Designing a minibinder for a LytTR-type domain

How can a small helical protein grip a surface where exposed hydrophobic side chains lie among charged and hydrogen-bonding groups? It has to cover the oily patches while giving partners to any polar groups it takes out of water. That is the problem posed by this site on the HTH LytTR-type domain-containing protein from Limosilactobacillus ingluviei.

Target sequence: MQVKIEIDPAATDPVVTIRTATLTPALNQLVTQLQSQTPTLTFFQGDTEYYLDLNEILFFEVSDRRTWAHTATGLYQVKWRLKDLEARLPHHFLRCAKSVILNLHQIYSLTRNLTGCEIHFAHTDKRVFVSRHYYQALRDALAERMN

Starting binder: GDEEILRLAAELEEIFDADDSPETFLAFLREAKARGKLRMIAAHVRFLFRAYFGENPSEDEKRAFQAFEELAR

Predicted complex (target, then binder):
């Protein structure tokens, strides 16, 4: 396996690119190991800082020009724009609307309707609605996760 | 039928994607009402509001939703 490192002063976060003809089990295990590293985020309620586990986050959304992180029981502000979150979060966080990033690992159920789908989470009445415009990317990501 | 609902919903979704004003959105809905189509698509308009405004809508978004509900009566 050949490894190349490129230094880019304009880069915000490191990018790992794997170019291969076949995804071997060993390579897949390496990818999994790389993906286990999560960014450190600080969550806020007013002046209080919280250090939540990313596993607790159901989704991020933008409202009133602020980025909000939802857990089953709480609501926290994050001092990052949604696009910066999208670039840094693990790949199981998927942009599923202009203003929403969804944690695919927290989906409890999905109900299809004519114009999209409704996402439900365990232990809360919070919901995410995914329009037809975003639905196919969501289905592709869910199928990939189950394989 | 379902084709007409999907076409109208897609047009509305384009308005949301264009980041247009609430006035553009409401003008579209008034035209749909004038054509007798608003009741047919009302459930899907509510769905799109939730999809685009999320769990924590702004005050302007709440007002736009309220104006839609008035139109849909």

All structures and binding outcomes here are computed predictions, not laboratory measurements. Each variant is made from the current lead, the best design so far, and compared with it. Residues belong to the binder unless marked as the target's.

What happens with Asp2→Leu + Tyr52→Glu, when Asp2 in helix 1 rests on target Leu114 and Tyr52 in helix 3 makes a backbone hydrogen bond to target Ser99? The variant comes out behind in the prediction and has no reliable pose. Losing the aromatic ring may matter, but either change could be responsible.

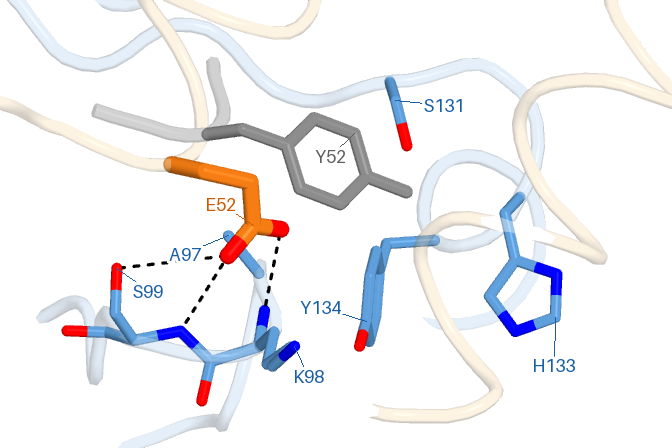
Tyr52→Glu near target Lys98 and Ser99, with the old side chain gray, the new one orange and target residues blue. These views use one predicted model apiece and draw its polar contacts as dashes; some don't hold up in repeat predictions, and the text doesn't count them.

How does Asp2→Ile + His44→Met fare? Both original residues touch target Leu114, and His44, in helix 3, also hydrogen-bonds to target Thr115. Predicted affinity is lower, and the binder's placement is uncertain. Methionine may be a poor substitute for a polar partner, though its effect is not isolated.

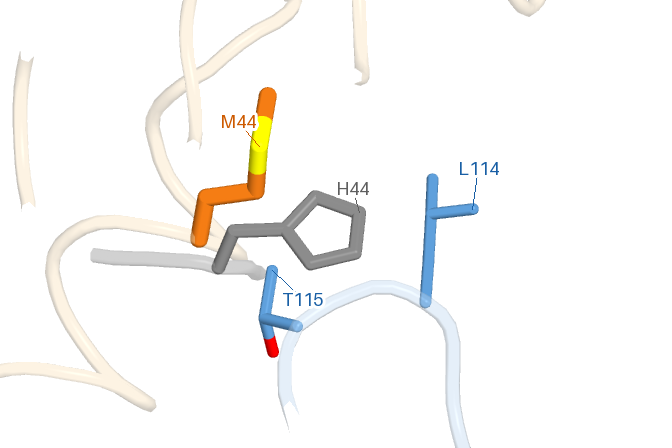
His44→Met beside target Leu114 and Thr115.

What about Leu48→Tyr + Glu55→Val? Leu48 in helix 3 grazes target Ser131, while loop residue Glu55 touches target His70 and hydrogen-bonds to target Glu61 and Arg127. The pair falls behind in the prediction, with no dependable contacts. Added bulk or the lost carboxylate could be the cause.

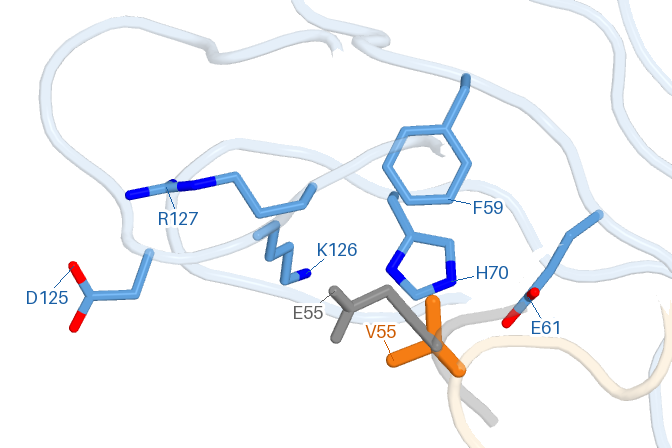
Glu55→Val near target Glu61, His70 and Arg127.

What does His44→Ser do to the contact with target Leu114 and Thr115? Predicted affinity is higher, and this becomes the current lead. Serine keeps the hydrogen bond to target Thr115, and Leu48 now packs against that threonine too. A smaller polar residue probably lets helix 3 settle closer.

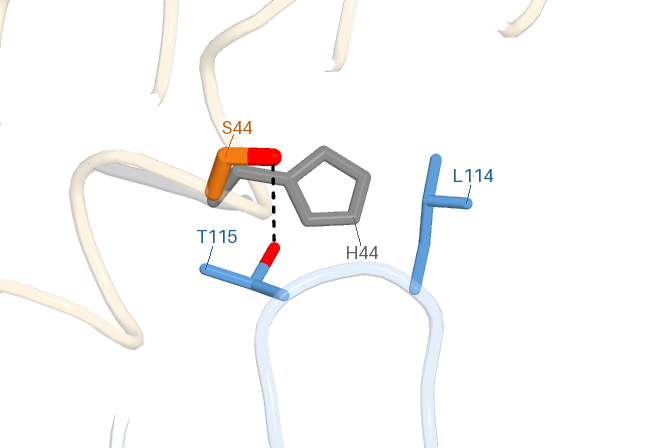
His44→Ser beside target Leu114 and Thr115.

How does the loop respond to Asn56→Leu, given that Asn56 hydrogen-bonds to target Glu61 and, through the backbone, to target Ser63? The variant comes out far behind in the prediction. No trustworthy pose emerges, but this lead may depend on the side-chain bond to target Glu61.

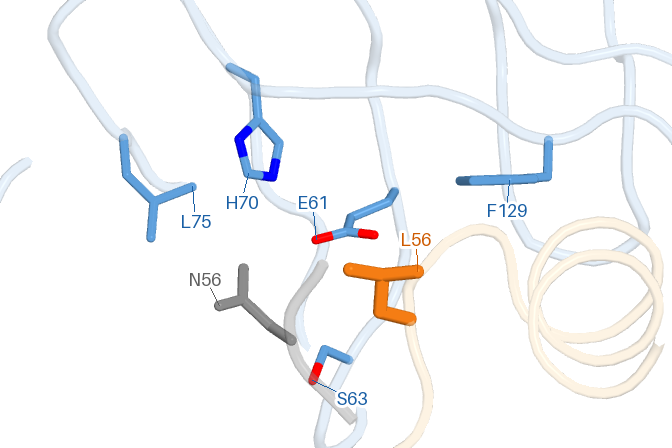
Asn56→Leu laid onto the earlier pose, near target Glu61 and Ser63.

What follows from Ala51→Ile + Asn56→Met, which replaces that same asparagine and a helix 3 alanine lying against target Phe129? Predicted affinity is much lower, and the binding arrangement is unresolved. Isoleucine may crowd the ring, or the asparagine's hydrogen bond may be missed.

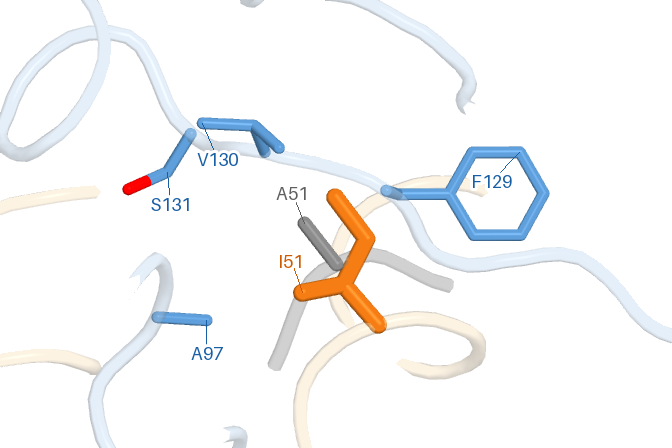
Ala51→Ile near target Ala97 and Phe129.

What is the effect of Glu13→Val in helix 1, where glutamate hydrogen-bonds to target Ser131 and leans on target His133? It lands far behind in the prediction, without a credible pose. Valine is short and nonpolar, so it presumably cannot replace that bond.

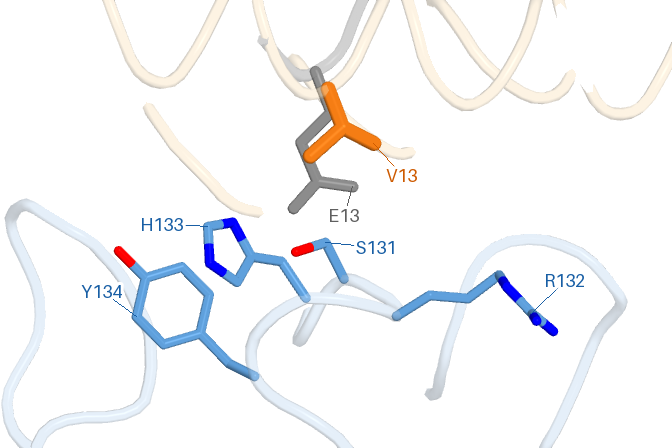
Glu13→Val laid onto the earlier pose, near target Ser131 and His133.

Does Asp17→Glu matter? This helix 1 aspartate hydrogen-bonds to target His133 and has a backbone bond to target Lys98. The variant comes out ahead in the prediction and becomes the current lead. Glu17 keeps the backbone bond and now both packs against and hydrogen-bonds to target Tyr134, probably thanks to its extra methylene. Phe47 also gains contact with target Ser131, and Tyr52 with target Lys98.

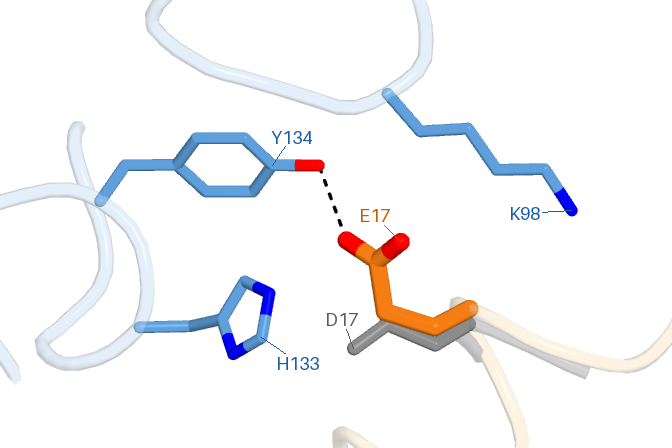
Asp17→Glu among target Lys98, His133 and Tyr134.

What if Glu17→Leu puts a hydrocarbon where glutamate meets target Tyr134? Predicted affinity is lower. Leucine keeps the backbone bond but rests on target His133 instead, while Glu13 loses its contact with that histidine and Phe47 leaves target Ser131. Packing alone apparently cannot replace the polar link.

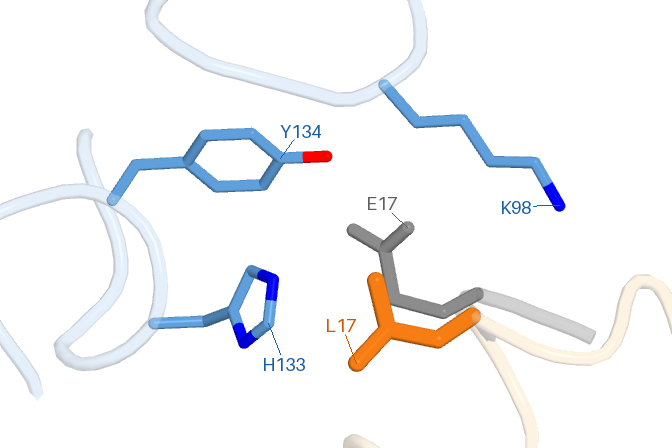
Glu17→Leu among target Lys98, His133 and Tyr134.

How does Phe16→Asp fare, when this helix 1 residue meets the target only through a backbone hydrogen bond to its Lys98? It comes out far behind in the prediction and cannot be placed reliably. The interface contacts do not explain this; a hydrophobic side chain here may support the binder's own fold.

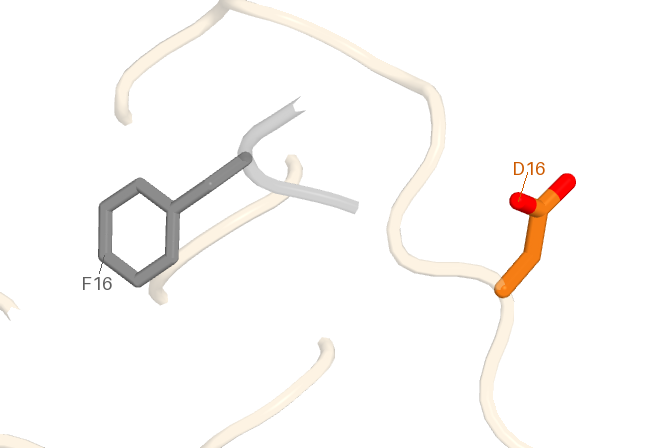
Phe16→Asp laid onto the earlier pose, with no target residue close enough to draw.

What does Asn56→Leu do in the current lead, where Asn56 touches target Ser63 and makes only backbone hydrogen bonds, to target Glu61 and Ser63? This time predicted affinity is higher, and the change is kept. Leucine preserves both bonds and nestles against target Trp68, His70 and Leu75, a largely hydrophobic patch, although Phe47 loses contact with target Ser131. The two backgrounds differ only by Asp17→Glu, which may shift the binder enough to make the asparagine side chain dispensable.

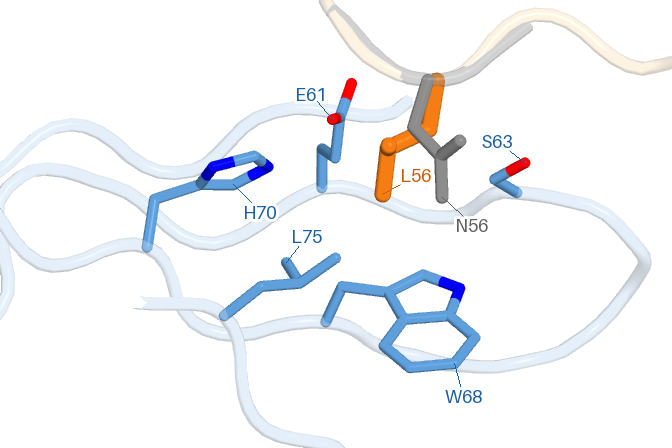
Asn56→Leu near target Trp68, His70 and Leu75.

What comes of Tyr52→Gly, at a residue that packs against target Lys98 and has a backbone bond to target Ser99? Predicted affinity is much lower, with no settled pose. Glycine removes the ring and adds flexibility, so both the packing and helix 3 may suffer.

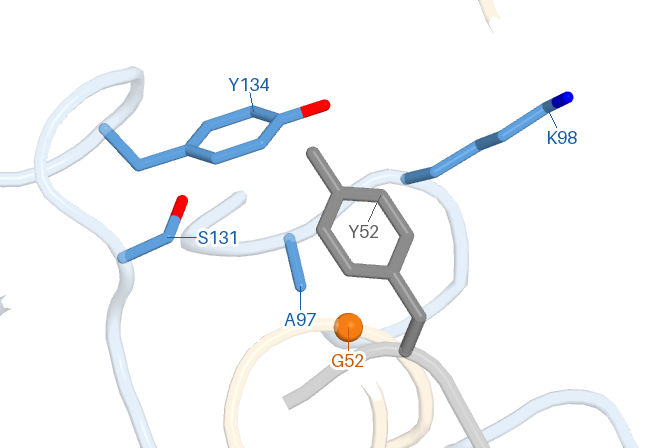
Tyr52→Gly laid onto the earlier pose, near target Lys98 and Tyr134.

How does Glu17→Gln compare, with an amide replacing the carboxylate bonded to target Tyr134? It falls far behind in the prediction, and its contacts are uncertain. Negative charge may help near target Lys98, but that does not explain why glutamine costs more than leucine did in an earlier lead.

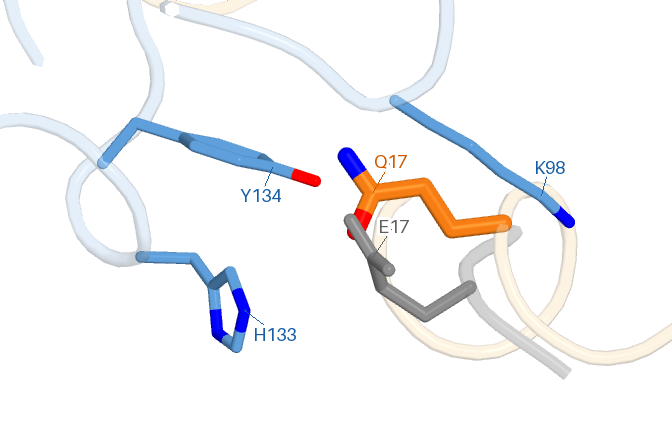
Glu17→Gln laid onto the earlier pose, near target Lys98, His133 and Tyr134.

What about Phe47→Asn in helix 3, where the ring lies across target Asn113, Thr115, Gly116, Cys117, Phe129 and Val130? Predicted affinity is lower. Asparagine only brushes this surface, and Ser44 and Leu48 both lose their hold on target Thr115. The large ring seems to seat its neighbors as well as itself.

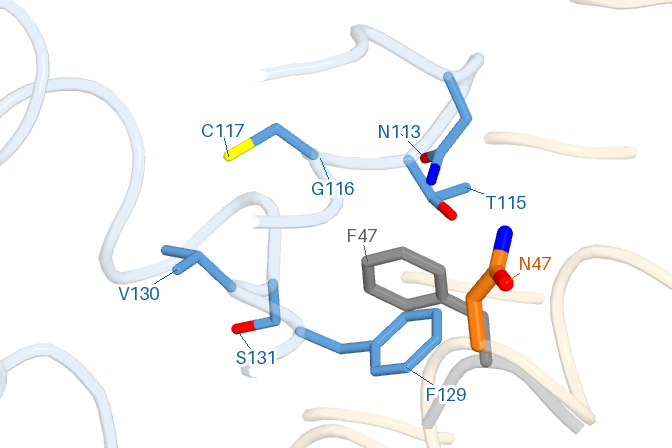
Phe47→Asn near target Asn113, Thr115 and Phe129.

What results from Ala10→Asp + Phe16→Leu in helix 1, where Ala10 has no consistent target contact and Phe16 has its backbone bond to target Lys98? The pair comes out ahead in the prediction and becomes the current lead. Asp10 forms a salt bridge with target Arg132, and Leu16 keeps the backbone bond. Asp20 now touches target Lys98 and Phe47 regains target Ser131, while Glu55 leaves target His70. The salt bridge is a plausible cause, but neither change is tested alone.

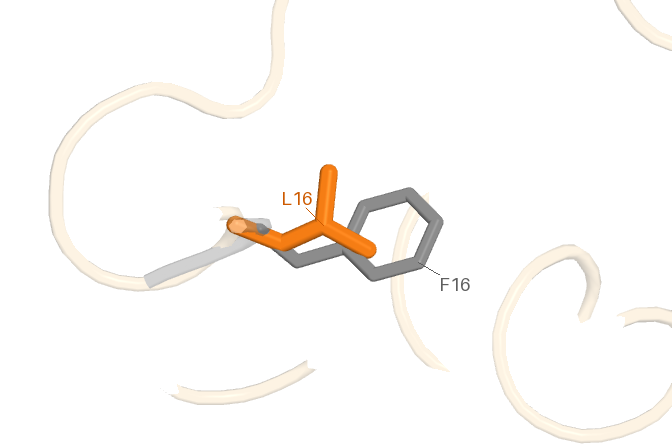
Phe16→Leu, with no target residue close enough to draw.

How does helix 3 take Ala51→Trp + Tyr52→Asn, at residues touching target Phe129 and Lys98, respectively? Predicted affinity is much lower, and no convincing pose appears. Tryptophan may be too large for alanine's space, or the tyrosine ring may be needed.

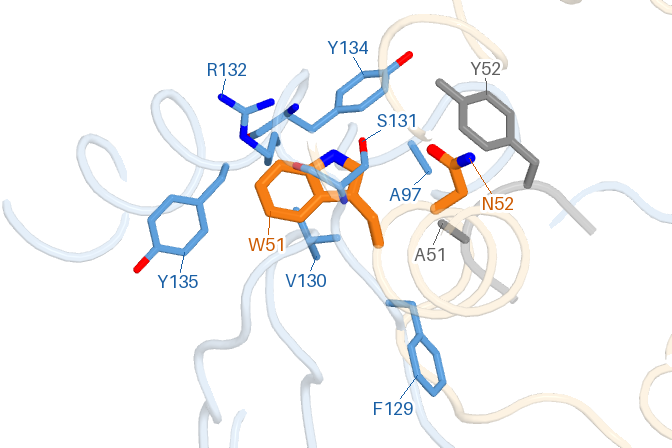
Ala51→Trp + Tyr52→Asn laid onto the earlier pose, near target Phe129, Ser131 and Tyr134.

What does Glu55→Pro do to the loop? Glu55 touches target Phe59 and Lys126, makes a backbone bond to target Glu61 and hydrogen-bonds to the backbone of target Arg127. The variant comes out behind in the prediction. Proline packs against target Phe59 and Glu61 but makes neither bond, and Leu56 loses its own bond to target Glu61. Its rigid ring and missing amide hydrogen probably disrupt the backbone pairing.

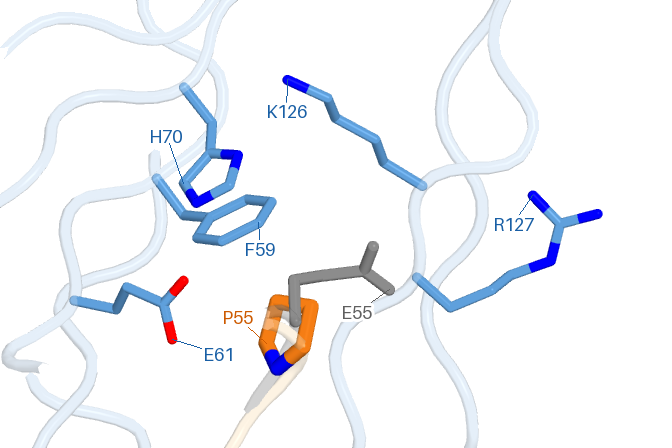
Glu55→Pro near target Phe59, Glu61 and Arg127.

Does Asp2→Glu matter where aspartate rests on target Leu114? Predicted affinity is essentially unchanged, so the current lead stays. Glutamate makes the same contact, and its extra length appears to add nothing.

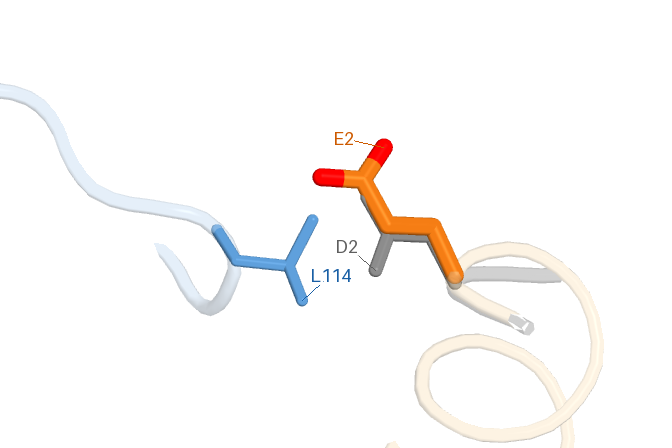
Asp2→Glu beside target Leu114.

The best design overall carries Ala10→Asp + Phe16→Leu + Asp17→Glu + His44→Ser + Asn56→Leu. It comes out far ahead of the start in the prediction, and its interface is modelled with confidence.

Final binder: GDEEILRLADELEEILEADDSPETFLAFLREAKARGKLRMIAASVRFLFRAYFGELPSEDEKRAFQAFEELAR

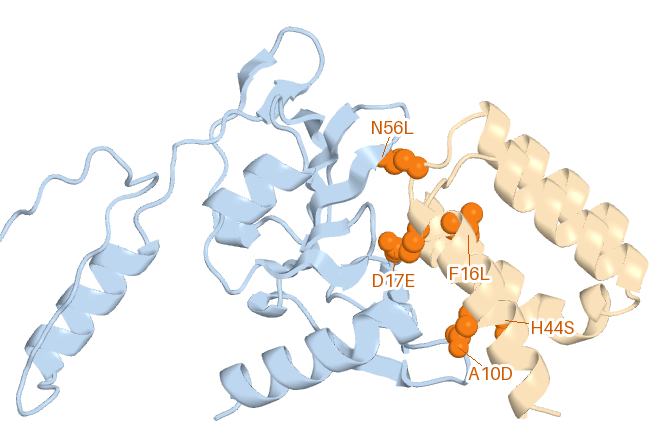
The final complex, with the target pale blue, the binder pale orange and side chains that differ from the start as orange spheres.

Along helix 1, the predictions favor acidic side chains: Glu13 at target Ser131, Glu17 reaching target Tyr134 and, less certainly, Asp10 opposite target Arg132. Position 16 appears to need a hydrophobic residue, while position 2 accepts either acid. In helix 3, they favor an aromatic Phe47 and a small polar Ser44 beside target Thr115, with Tyr52 retained and position 51 probably kept small. In the following loop, they favor Glu55 and backbone hydrogen bonds to target Glu61 and Ser63, with Leu56 covering the patch around target Trp68, a benefit seen only with Glu17 present.

The predictions argue against uncharged replacements at 13 and 17, aspartate at 16, removing the rings at 47 and 52, and proline at 55.